Student: The target is a UPF0033 domain-containing protein: MDVKPNYTLDVRGEVCPVPDVETKRKLKTMQSGEVLEVLIDYPLSKERIPQGVKEVGGEVLAIEEIGPSEWRILIKKL
The starting binder is an antibody Fv, each chain numbered sequentially: VH: QVQLQQSGAELMKPGASVKISCKATGYTFTNDYNEWVKQRPGHGLEWIGEINPNIGRKHYNEKFKGKATFTADKSSNTAYMQLSSLTSEDSAVYYCAREVFSGDIQEYYWGQGTSVTVSS VL: DIKMTQSPSSMYASLGERVTITCKASQDIDKQLNWFQQKPGKSPKTLIYRASRLQDGVPSRFSGSGSGQDYSLTISSLEYEDMGIYYCLQQYIYPETFGSGTKLEIK

A model of the two together, with the target as the first chain:
Amino acid sequence: MDVKPNYTLDVRGEVCPVPDVETKRKLKTMQSGEVLEVLIDYPLSKERIPQGVKEVGGEVLAIEEIGPSEWRILIKKL
Amino acid sequence: QVQLQQSGAELMKPGASVKISCKATGYTFTNDYNEWVKQRPGHGLEWIGEINPNIGRKHYNEKFKGKATFTADKSSNTAYMQLSSLTSEDSAVYYCAREVFSGDIQEYYWGQGTSVTVSS
Amino acid sequence: DIKMTQSPSSMYASLGERVTITCKASQDIDKQLNWFQQKPGKSPKTLIYRASRLQDGVPSRFSGSGSGQDYSLTISSLEYEDMGIYYCLQQYIYPETFGSGTKLEIK
Repeated sequence: MDVKPNYTLDVRGEVCPVPDVETKRKLKTMQSGEVLEVLIDYPLSKERIPQGVKEVGGEVLAIEEIGPSEWRILIKKL
Repeated sequence: QVQLQQSGAELMKPGASVKISCKATGYTFTNDYNEWVKQRPGHGLEWIGEINPNIGRKHYNEKFKGKATFTADKSSNTAYMQLSSLTSEDSAVYYCAREVFSGDIQEYYWGQGTSVTVSS
Repeated sequence: DIKMTQSPSSMYASLGERVTITCKASQDIDKQLNWFQQKPGKSPKTLIYRASRLQDGVPSRFSGSGSGQDYSLTISSLEYEDMGIYYCLQQYIYPETFGSGTKLEIK
């Protein structure tokens, strides 16, 4: 049973630091319990975003491949 | 102004298939989910499922797996739902809906509905 | 699946009256609840999203509240144009599920 995202942030086509910075910025505006879907295509972001969102109360629920070199990350605001 | 324009009413025979379209206009196509909803005459609303046209991700209500199939054409901002093996139980008005995000504002828009009638 | 129990199924109210419609979810849905209005022959119109946020263009007499499993839609002063069927929808966990609707009539 999948959780539905409240917001989708598309940062495909961006490289560091933009995916990490924009994800944290969006999470700071979200209410506790809301879920953010982040779309990325920069491979390093799969590692950096999970680490970075801990700083702003984010919990990664899933990282899923959605195409060649494209991923979605689901993040719950705690 | 955001508008969802659905294809016209369909009169179908049992066992046939029908494909309903939902074209979005009035905004740039984004990473939103296109929802499909069924309403039988005199009944409430029933969620069929959704598709994210930008990434092709789909979620079906288990009740409609094998009945409904979603596709989308990003270039035309159009989502589609095909209903297969039609029976009288499929006679309904079918809505598309779309969540549109603008900053912190969420808006939820509905199409005008597509009536499908399955006659014996 | 999350069951949405909507109450009442129908009601009559007078112009200017305060009206409250409720939805109870079978589990916590974390305020991921929308309210819609449907007038006869028309498609639904969104009133409230995320339990309490008014969609742009909706009159301020509409408000939503609730958390956990219990949610309410309130019309502070009923107007003639408010007649119709009201639905709640949870969008927390797939599949999304609607309440059965509340038919509101003016008497």
What is the site like?

Tutor: It spans the target's N-terminal stretch, neighbouring strands and part of a helix, mixing charged, polar and hydrophobic residues. The starting antibody has no reliable placement. All structures and binding effects here are computed, and only experiments could confirm them.

Student: What does the first round's swap, heavy G103D, do?

Tutor: It scores level with the start, which remains the parent sequence. With glycine or aspartate in CDR-H3, the placement is too uncertain to interpret.

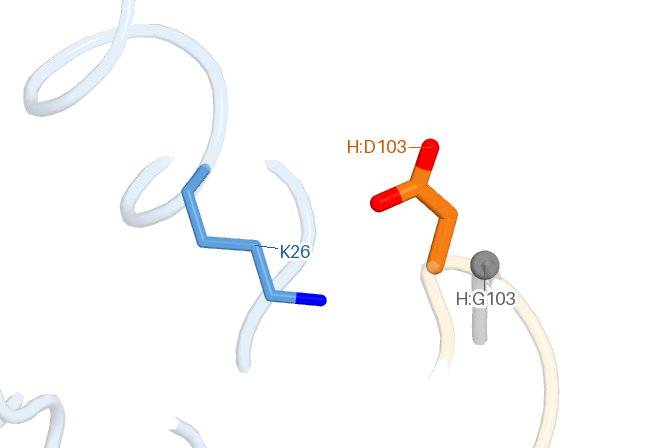
Heavy G103D near target K26, with the old side chain gray, the new one orange and target residues blue. Each close-up shows one of several predicted models, with close polar atoms joined by dashes; the text counts only contacts that most of the models share.

Student: What about light Y92R?

Tutor: Predicted affinity rises sharply, and this becomes the parent sequence. The antibody now has a defined placement. This CDR-L3 residue pairs backbone to backbone with target K4 and hydrogen-bonds to target N6 and the backbone of target G33. Arginine's long reach and hydrogen-bond donors plausibly anchor the loop.

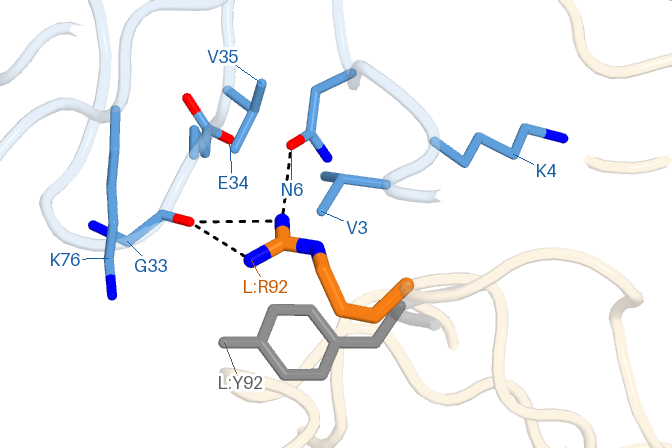
Light Y92R with target K4, N6 and G33.

Student: And next door, light I93Y?

Tutor: Predicted affinity holds steady, so I93 stays. Either side chain rests against target V3, and small contact gains between its loop neighbours and target K4 bring no benefit.

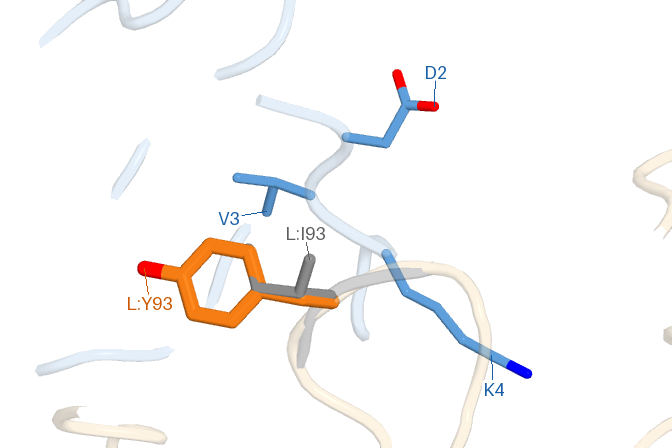
Light I93Y with target D2, V3 and K4.

Student: How does heavy Y33R fare?

Tutor: The modelled interaction gets stronger, and the swap is kept. In CDR-H1, tyrosine's hydrogen bond to target T8 gives way to arginine's bonds with the backbone of target P5 and N6. Arginine also lies against target K4, a like charge, while light R50 gains contact with target E34. Either arginine's arrival or tyrosine's departure could be responsible.

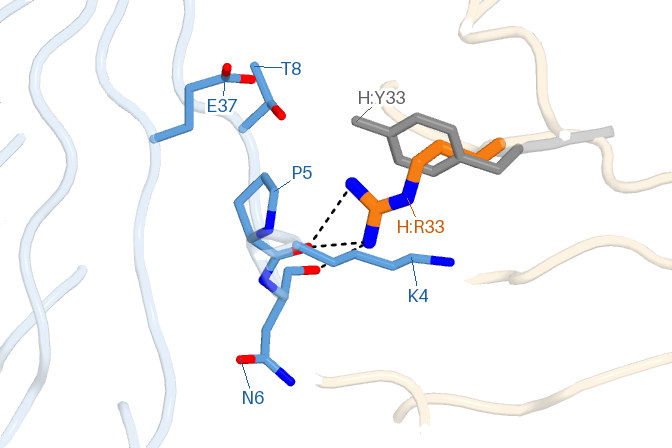
Heavy Y33R with target K4, P5, N6 and T8.

Student: What happens with light Y94R?

Tutor: Predicted affinity decreases, so Y94 stays. This CDR-L3 tyrosine lies along target D2, V3 and K4. Arginine keeps the backbone bond to D2 and adds a salt bridge there, but loses V3 and approaches target R72. Repulsion and the missing ring may outweigh the bridge.

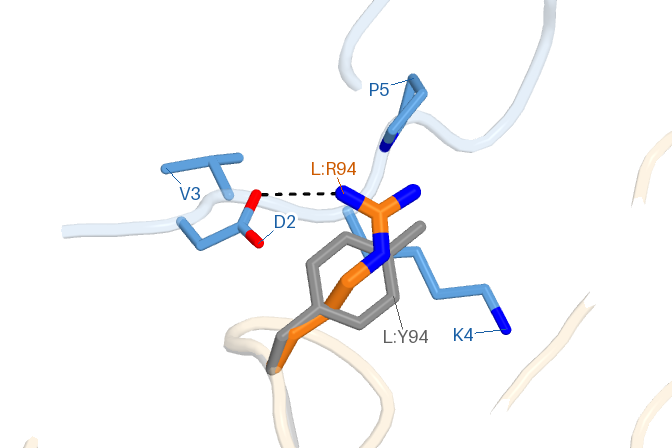
Light Y94R with target D2, V3, K4 and P5.

Student: And light R92I?

Tutor: It scores far below the parent sequence and is dropped. The backbone pairing with target K4 survives, but isoleucine's side chain cannot hydrogen-bond to the backbone of target G33. Light Y94 also loses target V3.

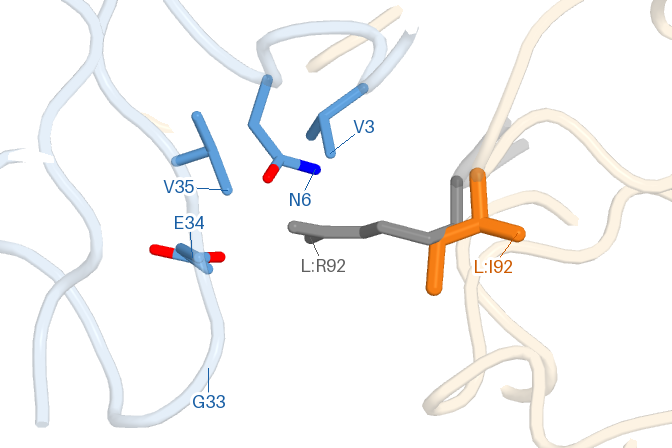
Light R92I with target N6, G33 and E34.

Student: What about light R92G?

Tutor: The modelled interaction gets much weaker, so R92 stays. Again the pairing with target K4 persists and the bond to target G33 disappears. Since tyrosine, isoleucine and glycine all fare poorly, arginine's polar reach seems to matter more than size alone.

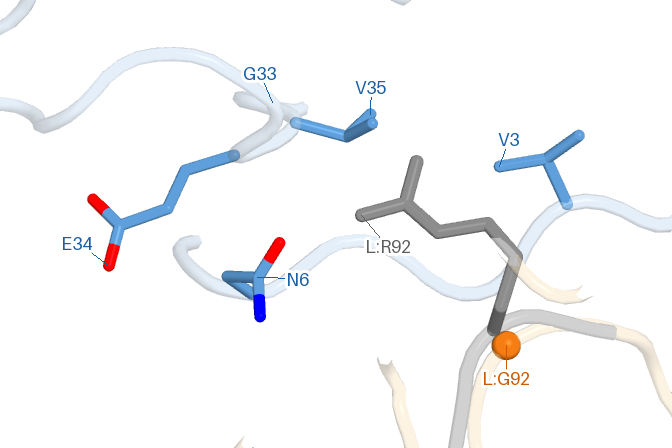
Light R92G with target N6, G33 and E34.

Student: What does light Q91E do?

Tutor: Predicted affinity is essentially unchanged, and Q91 stays. This CDR-L3 glutamine only grazes target K4, whereas glutamate forms a salt bridge. That lysine already has acidic partners, so another may merely repay the cost of shedding its water.

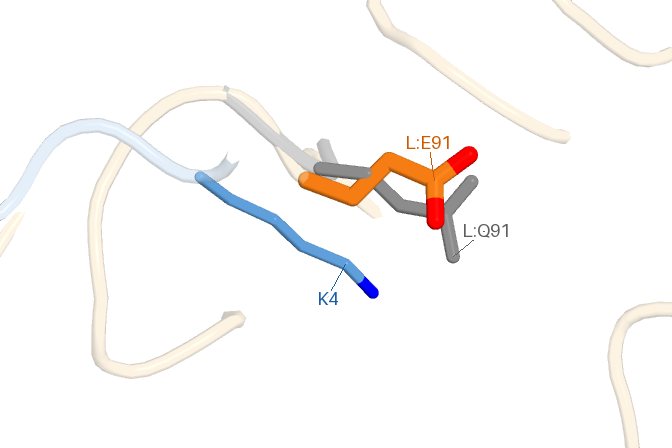
Light Q91E with target K4.

Student: And heavy R33I?

Tutor: It scores alongside the parent sequence, which keeps R33. Isoleucine gives up the bonds to target P5 and N6 and makes no lasting contact, though it also removes the like charge beside target K4. Perhaps these effects cancel, or the earlier gain comes mainly from removing tyrosine.

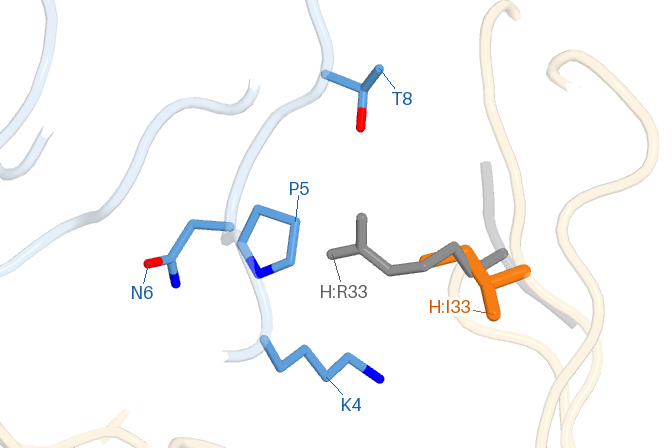
Heavy R33I with target K4, P5 and N6.

Student: How about heavy I55T?

Tutor: The modelled interaction is about as strong, so I55 remains. Both side chains meet target L39 from CDR-H2. With threonine come contact with target D10 and a backbone hydrogen bond to target R12, which may simply offset the smaller hydrophobic surface.

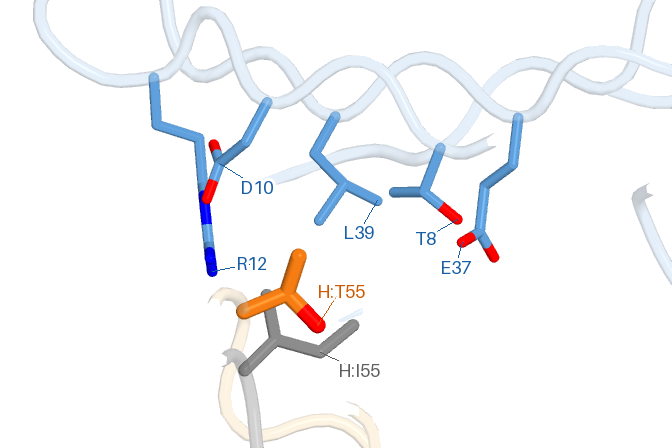
Heavy I55T with target D10, R12 and L39.

Student: What comes of light I93N?

Tutor: Predicted affinity hardly moves, and the swap is set aside. Asparagine keeps contact with target D2 but loses target V3, suggesting that this hydrophobic contact contributes little.

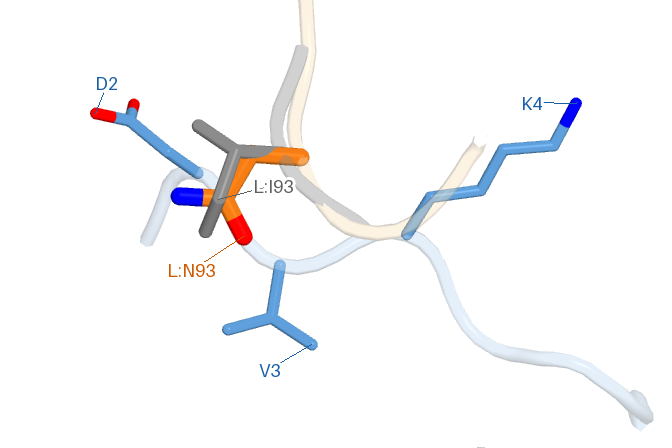
Light I93N with target D2, V3 and K4.

Student: And heavy E50I?

Tutor: Predicted affinity increases, giving a new parent sequence. This CDR-H2 glutamate forms a salt bridge with target K4, which isoleucine merely brushes. The lysine still has heavy E35, heavy E99 and light E96, so removing one acid may relieve charge crowding. Elsewhere, heavy R57 gains contact with target R72, and heavy D104 a backbone hydrogen bond to target Y7.

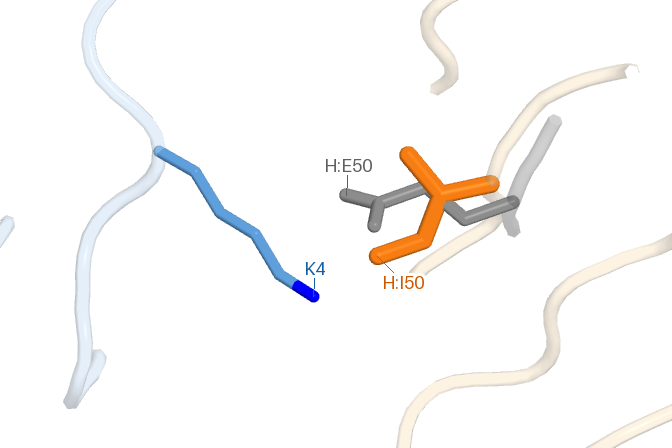
Heavy E50I with target K4.

Student: What about heavy N31S?

Tutor: It scores much the same, so N31 stays. This CDR-H1 asparagine only skims target T8 and serine makes no lasting contact, so little seems to be at stake.

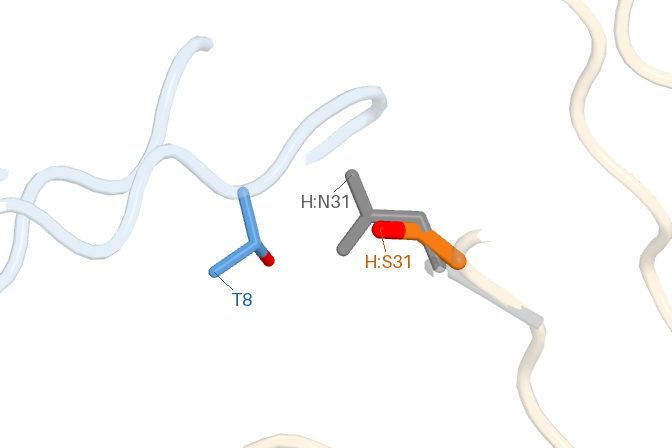
Heavy N31S with target T8.

Student: How does light E96P fare?

Tutor: Predicted affinity falls steeply, and E96 is retained. This CDR-L3 glutamate lies against target K4 and forms a salt bridge with it. Proline makes no stable contact, and the antibody sits differently. The lost charge, proline's constraint on the loop, or both could explain this.

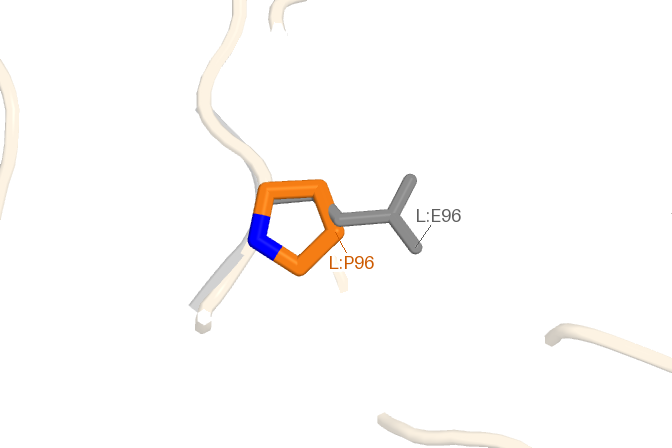
Light E96P, with the old binder laid onto the new pose and no target residue close enough to draw.

Student: What does light I93Y do in the current parent sequence?

Tutor: Predicted affinity again stays level, and I93 remains. Tyrosine reaches target M1 as well as V3, and heavy H59 meets target D2, but heavy D104 loses its bonds to target Y7 and K26. Contacts shift without a net gain.

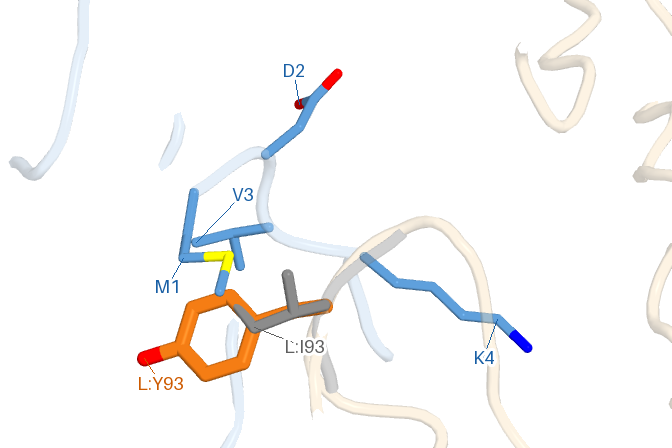
Light I93Y with target M1, D2, V3 and K4.

Student: And heavy F101N?

Tutor: The modelled interaction is little changed, so F101 stays. In CDR-H3, the ring's contact with target Y7 gives way to a faint touch on target N6, and heavy D104 loses its bonds to target Y7 and K26. New hydrogen bonds from heavy Q106 to target N6 may compensate.

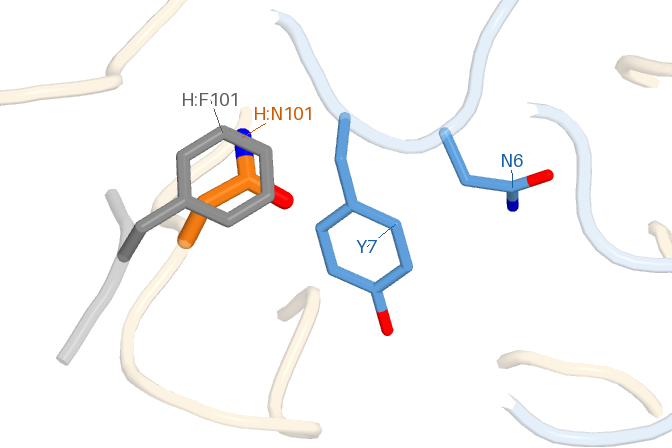
Heavy F101N with target N6 and Y7.

Student: Which design comes out best?

Tutor: The one carrying light Y92R, heavy Y33R and heavy E50I. It scores far above the start and has a confidently predicted interface: VH: QVQLQQSGAELMKPGASVKISCKATGYTFTNDRNEWVKQRPGHGLEWIGIINPNIGRKHYNEKFKGKATFTADKSSNTAYMQLSSLTSEDSAVYYCAREVFSGDIQEYYWGQGTSVTVSS VL: DIKMTQSPSSMYASLGERVTITCKASQDIDKQLNWFQQKPGKSPKTLIYRASRLQDGVPSRFSGSGSGQDYSLTISSLEYEDMGIYYCLQQRIYPETFGSGTKLEIK

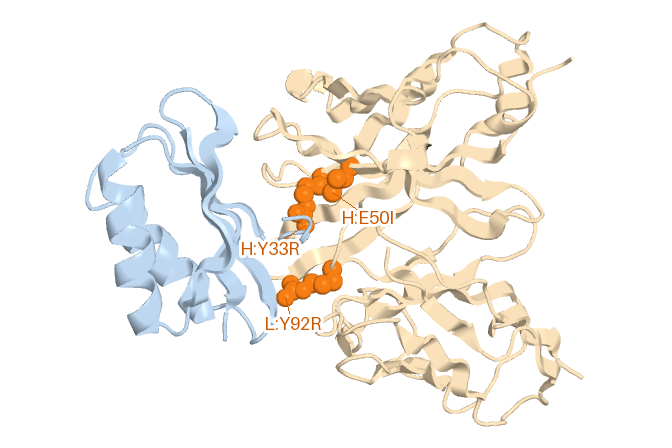
The whole final complex, target pale blue and binder pale orange, with side chains that differ from the start as orange spheres.

Student: So what does this target want from a binder?

Tutor: The predictions favor a CDR-L3 that pairs with the backbone of target D2 and K4, with arginine at light 92 reaching target G33, tyrosine at light 94, and glutamate at light 96 meeting target K4. Heavy E35 and E99 also bridge to that lysine, but more acid is no better: light 91 gains nothing from glutamate, and heavy 50 prefers isoleucine. Heavy 33 does better with arginine than tyrosine, though isoleucine serves about equally.

Around this core, modelled salt bridges join heavy R57 to target E37, heavy D104 to target K26, light D30 to target K76 and light R50 to target E34, though no swap tests them directly. Light 93 and heavy 31, 55 and 101 tolerate the alternatives tried. The predictions argue against replacing light R92, putting arginine at light 94 or proline at light 96, and assuming that an extra salt bridge must help.